# Fitting a minibinder to MobC

The target is MobC, a plasmid mobilization relaxosome protein from Thermomonosporaceae. Its site is a largely helical surface where nonpolar side chains lie among polar and charged ones.

Target sequence: MTTDKRGNDRSEPLQRRAKLGGGRRRERELRIRVSDQEYVEIHEAATRAGLACSAFVAKTVRTAIRKQRPVDGALVALHAELRNASRQVNAVGVNLNQLVRHANAYNEVPESVSWLAAYCFQVVRRAEAVIVELGRRLP

Starting minibinder, 90 residues: DDDDLEEIREEQKDNRKQLKKILKEIGKIYLRTGNIKGLKKRIKGLKEMLKEFKAFAISDQDEEFIEDLEELIEDYEEILKKKKKKKKKK

Nothing here is measured: every structure and outcome is a computed prediction.

The site includes one helical stretch from H79 to N104 and another from E111 to G135. In what follows, residues numbered 75 or above are the target's, and lower numbers are the binder's. Each trial mutates the template, meaning the best design so far, and is judged against it.

## 1. Q12L+R32K

Does the Q12L+R32K variant improve predicted binding?

No, it is a large regression. In the binder's first helix, Q12 hydrogen-bonds to target S86 and touches V124, while R32 hydrogen-bonds to N104 and N107. The variant cannot be placed reliably on MobC, so its contacts offer no explanation, and neither mutation can be blamed alone.

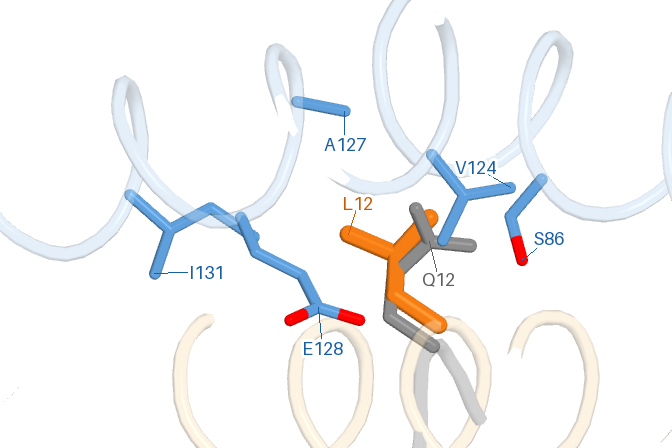
Q12L near target S86 and V124, with the old side chain gray, the new one orange and target residues blue. Dashes in these pictures mark polar contacts in a single prediction; the text counts only contacts that most of the models share.

## 2. R9Y+R16H+A57N

Does R9Y+R16H+A57N reduce predicted binding?

Yes, sharply. Binder R9 forms a salt bridge with target E128, R16 rests on F121, and the loop residue A57 grazes R125. No dependable complex emerges for the variant. Removing positive charge near E128 may hurt, but the mutations' effects cannot be separated.

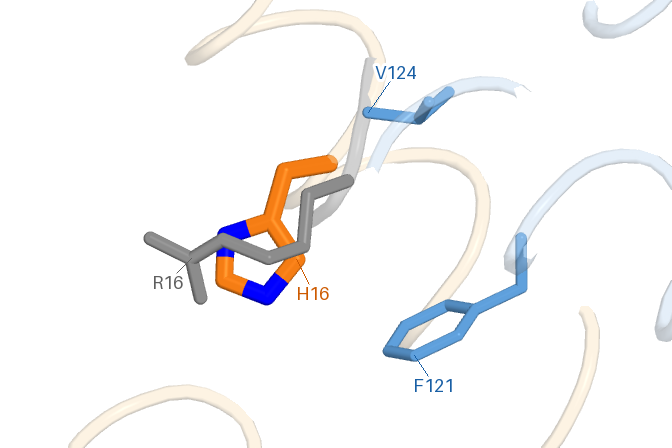
R16H near target F121 and V124, with the variant overlaid on the template's pose.

## 3. R32P+L46N

What does R32P+L46N do to predicted affinity?

It lowers it greatly, leaving no credible binding arrangement. Proline cannot reproduce R32's hydrogen bonds to target N104 and N107, and tends to disrupt helices. L46, in the second helix, has no lasting target contact, so any harm from asparagine there may arise within the binder's fold.

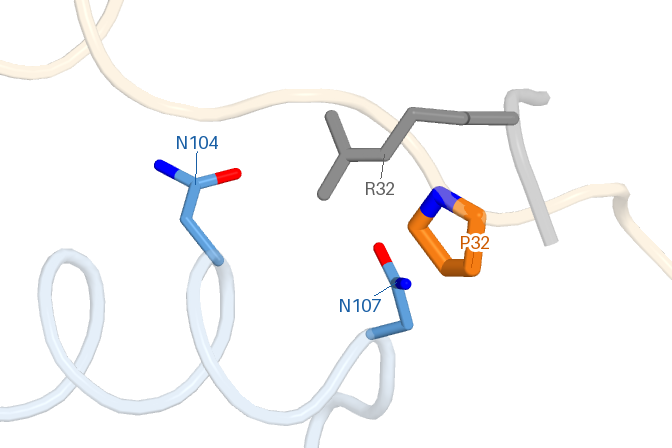
R32P near target N104 and N107, with the variant overlaid on the template's pose.

## 4. Q12L+F65Y

Can Q12L+F65Y be regarded as beneficial for engaging the target?

Yes, it is predicted to help, and the variant becomes the template. L12 gives up the hydrogen bond to target S86 but still packs against S86 and V124, adding A127 and E128. In the third helix, Y65 retains phenylalanine's packing and gains a hydrogen bond to E128. Either gain could contribute.

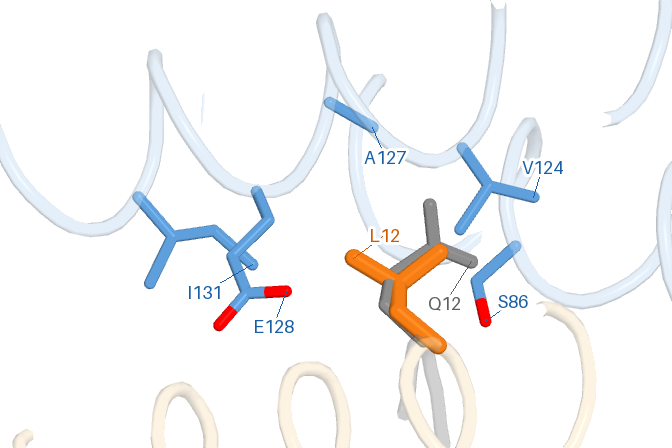
Q12L among target S86, V124, A127 and E128.

## 5. D1M+D2S+R32K

Does D1M+D2S+R32K represent an improvement in modelled binding?

Yes, and all three mutations carry forward. Whereas D1 only brushes target H79, M1 settles against I131 and G135, plausibly a useful nonpolar contact. S2 hardly engages MobC. K32 preserves the hydrogen bonds to N104 and N107 and adds one to N104's backbone. The template now contains both mutations from trial 1, suggesting that their effect depends on the surrounding sequence.

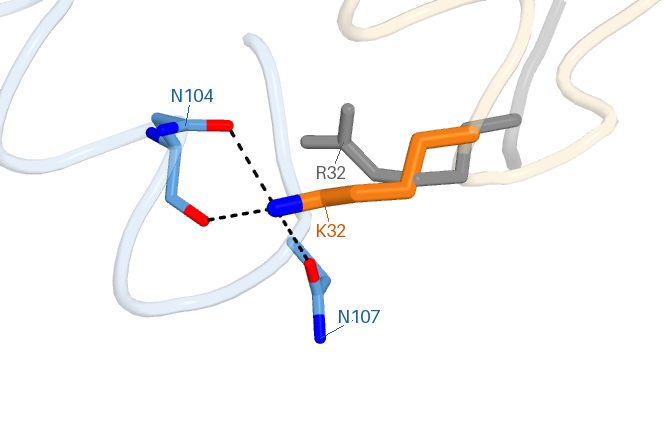
R32K beside target N104 and N107.

## 6. D4S+E52D+D62M

Is D4S+E52D+D62M expected to reduce binding?

Yes, by a large margin. S4 gains a hydrogen bond to target H79, but the shorter D52 loses its bond to Q122, and M62 exchanges a salt bridge with R125 for packing against E128. Binder L5 and I8 also lose I131. Together these losses probably outweigh the gain.

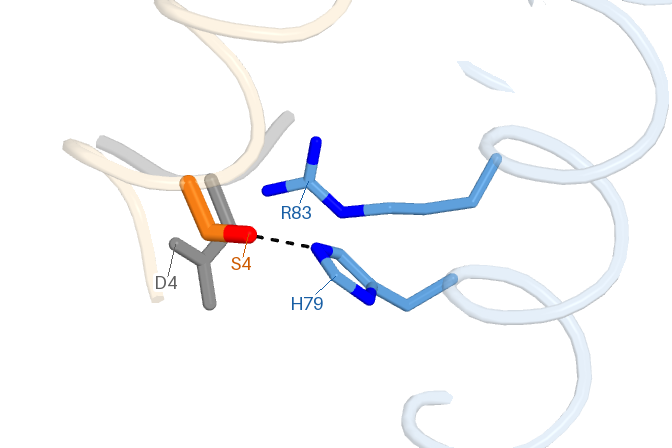
D4S beside target H79 and R83.

## 7. R9K+I29M

What does R9K+I29M do to computed affinity?

It lowers it steeply. K9 keeps target I131 but loses the salt bridge to E128, which binder R16 takes over. M29 touches the same residues as I29, while neighbouring I26 loses V109 and E52 loses its hydrogen bond to Q122. These shifts do not clearly explain so large a drop.

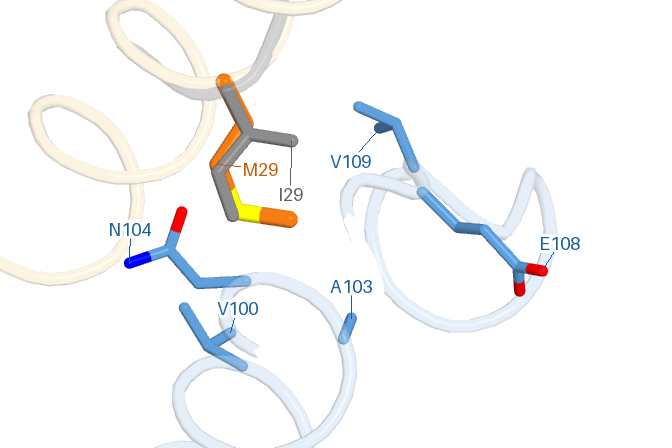
I29M near target A103, N104 and V109.

## 8. D4Y+I8Y

Can D4Y+I8Y be considered beneficial for predicted binding?

No, it is detrimental. Both tyrosines, early in the first helix, lean on target H79, and Y8 retains isoleucine's contacts with L82, R83 and I131. Binder R9, however, stops packing against E128. The bulky rings may shift the helix, so added contact need not mean a better fit.

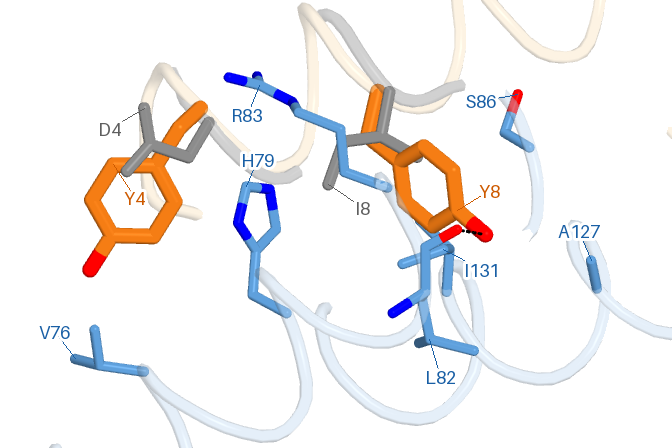
D4Y+I8Y near target H79, L82, R83 and I131.

## 9. L5N+D62Y

Does the L5N+D62Y variant improve modelled binding?

No, it is a severe regression, with no trustworthy placement on MobC. In the template, L5 lies against target H79, I131 and L134, and D62 pairs with R125. Asparagine seems ill suited to that largely nonpolar patch, and tyrosine cannot supply the negative charge. Either could be responsible.

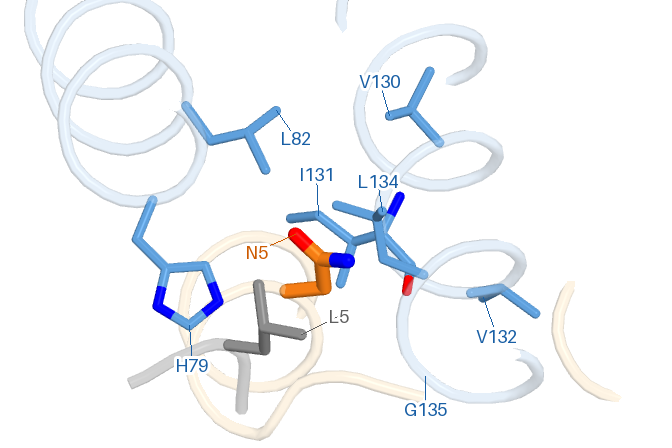
L5N near target H79, I131 and L134.

## 10. L19F

Does L19F reduce predicted binding?

No, it increases it, and F19 joins the template. Midway along the first helix, leucine touches target C120 and F121. Phenylalanine keeps both and also reaches V89, V92, G93, L96 and V124, spanning the two helical stretches. G93 has no side chain, which probably leaves room for the ring. This single mutation earns the credit, even though binder R9 loses its salt bridge to E128.

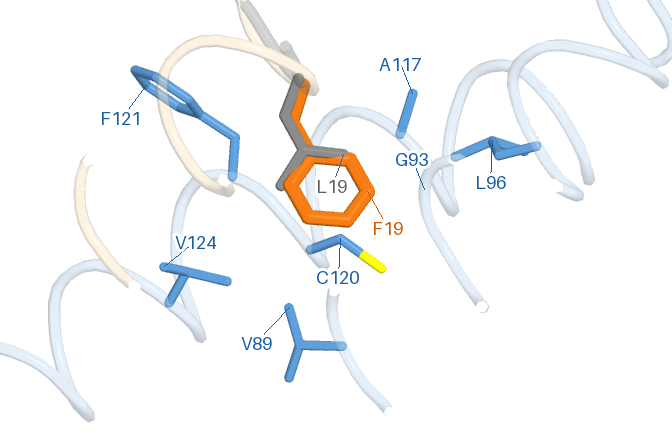
L19F among target V89, G93, L96, C120 and F121.

## 11. L5I+E11N+D62Y

What does L5I+E11N+D62Y do to expected affinity?

It lowers it greatly. I5 loses target H79. N11 and Y62 make hydrogen bonds but give up the salt bridges to R83 and R125 respectively, and binder E7 also loses its bridge to R83. Neutral partners may serve these arginines poorly, though no single cause is isolated.

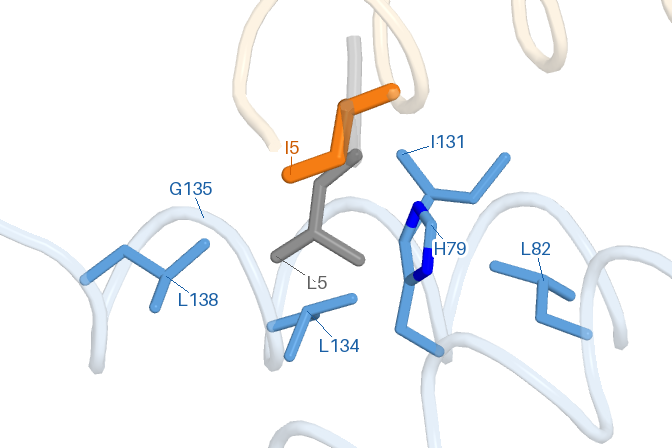
L5I near target H79, I131 and L134.

## 12. L12Y+I26T+M49K

Can L12Y+I26T+M49K be regarded as beneficial for engaging MobC?

No, it is predicted to be highly detrimental. Y12 hydrogen-bonds to the target backbone at L82 and S86, and K49 bonds to Q122. However, the smaller T26 loses V100 and S114, and K49 loses F121. The new polar contacts apparently fail to compensate for lost packing.

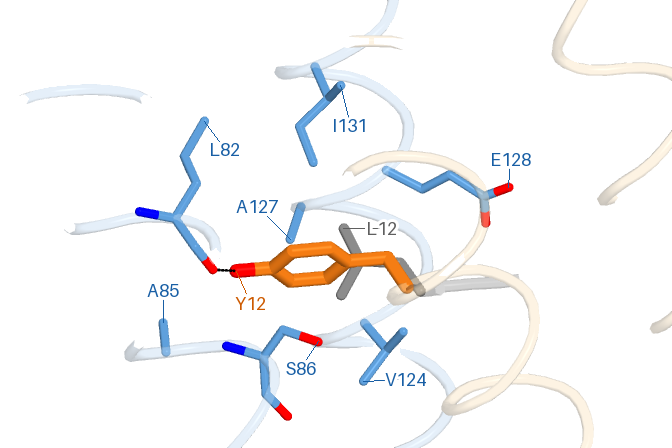
L12Y among target L82, S86, V124 and I131.

## 13. M1L+M49H

Does M1L+M49H represent an improvement in predicted binding?

No, it is about the same, so the template stays. Binder residue 1 moves from target V132 and G135 to H79, while H49 keeps Q122 but loses F121. Both positions seem adaptable, which suggests that residue 49's loss of F121 does not alone explain trial 12.

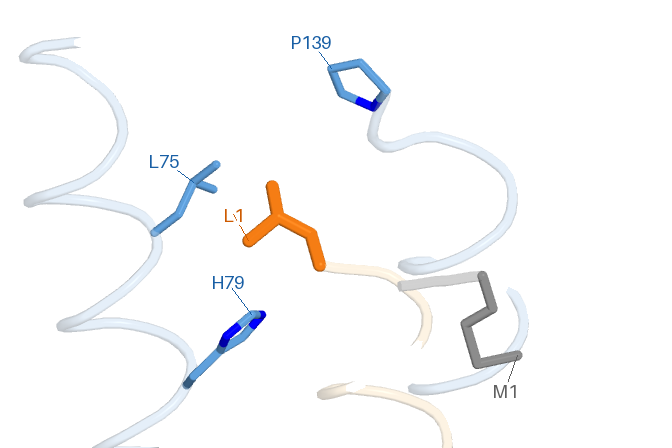
M1L near target L75, H79 and P139, with the template overlaid on the variant's pose.

## 14. F19H

Does F19H reduce computed binding?

Yes, drastically. Histidine retains target C120 and F121 but loses V89, V92, G93, L96 and V124. Binder N15 also loses its hydrogen bond to N90. A ring alone seems insufficient, probably because this one is smaller and more polar.

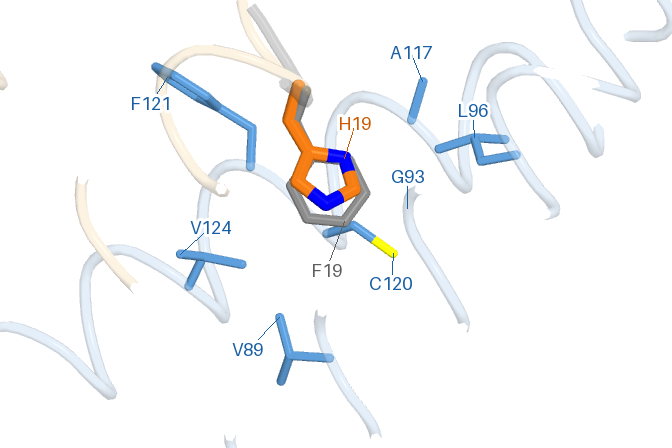
F19H among target V89, L96, C120 and F121.

## 15. D4E

What does D4E do to predicted affinity?

Nothing meaningful, and the template keeps D4. Either acid rests against target H79 and forms a salt bridge with R83. With the charge preserved, this end of the interface appears to tolerate extra length.

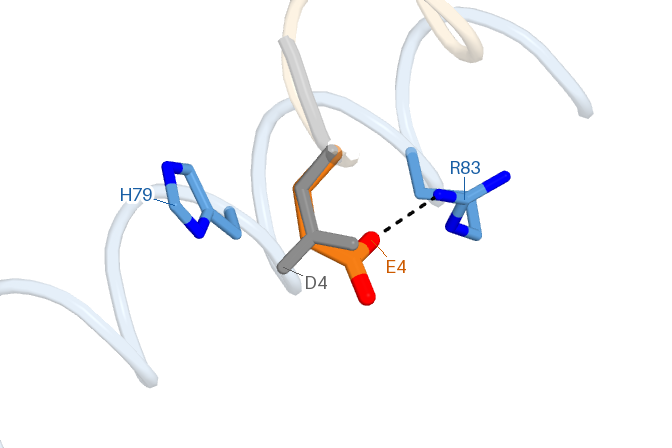
D4E beside target H79 and R83.

## 16. Q18I+K41L

Can Q18I+K41L be considered beneficial for modelled binding?

No, it is inconsequential and is not kept. Q18 packs against target G93, whereas I18 only skims N90 and G93. L41 still touches E111 but cannot form lysine's salt bridge, suggesting that this charge pair contributes little.

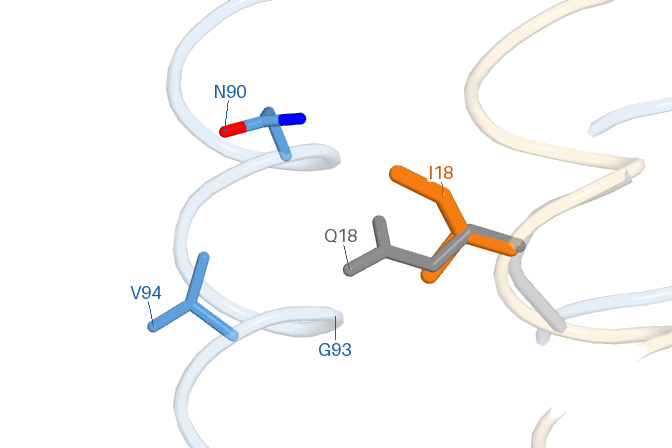
Q18I near target N90, G93 and V94.

## 17. F19R

Does the F19R variant improve predicted binding?

No, it is a major regression, and no reliable complex results. Arginine would bring a charge into the hydrophobic groove that F19 occupies between target V89, L96 and F121. Burying it without an acidic partner is probably costly.

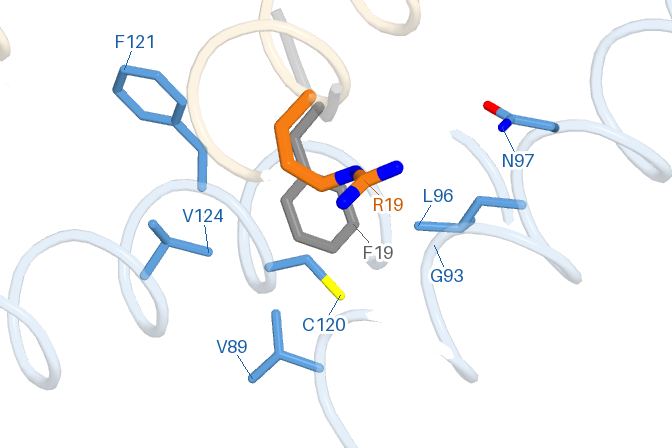
F19R among target V89, G93, L96 and F121.

## 18. L5K+L23E

Is L5K+L23E expected to reduce binding?

Yes, severely, and the variant's position on MobC is uncertain. In the template, L5 covers target H79, I131 and L134, while L23 lies against A117, A118 and F121. Charges probably suit these mostly nonpolar patches poorly, although each mutation's share is unknown.

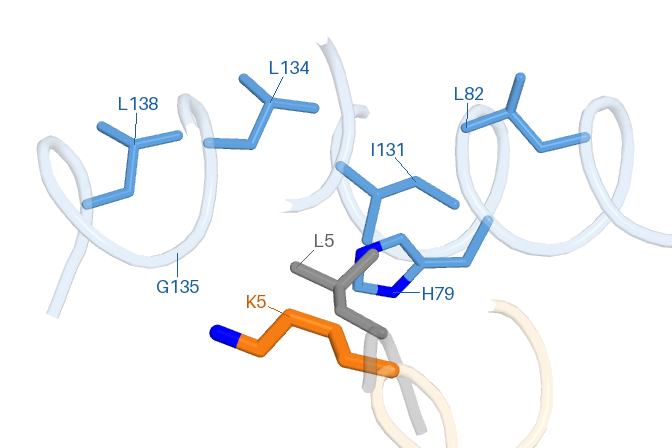
L5K near target H79, I131 and L134.

## The resulting design

The best design comes from trial 10 and carries D1M+D2S+Q12L+L19F+R32K+F65Y. Its complex is modelled with confidence, and its predicted binding is far better than the starting design's.

Final sequence: MSDDLEEIREELKDNRKQFKKILKEIGKIYLKTGNIKGLKKRIKGLKEMLKEFKAFAISDQDEEYIEDLEELIEDYEEILKKKKKKKKKK

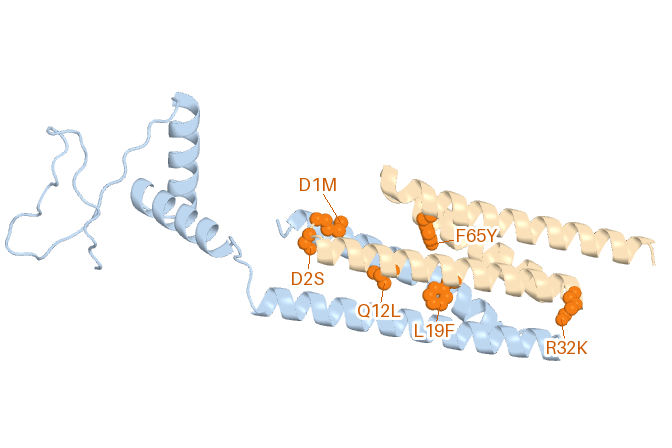
The final complex, with MobC pale blue, the binder pale orange and side chains that differ from the start as orange spheres.

## What MobC wants from a binder

The predictions favor a long helix with a hydrophobic face. The clearest preference is phenylalanine at binder position 19, filling the groove around target G93 and F121. L5, I8, L12, L23, I26 and I29 extend that face, although their individual contributions are not isolated. From the third helix, an aromatic side chain at position 65 covers target F121 and R125.

Around this core, the favored designs keep matched polar partners: acids at binder positions 4, 7 and 11 for target R83, E52 for Q122, D62 for R125, and a hydrogen-bond donor at position 32 for N104 and N107. Binder positions 1, 18, 41 and 49 appear more forgiving.

The predictions most directly disfavor histidine or arginine at position 19. Combined mutations also argue against polar or charged replacements at positions 5, 23 and 26, paired tyrosines at 4 and 8, proline within the first helix, and removing the acids that face target R83 and R125.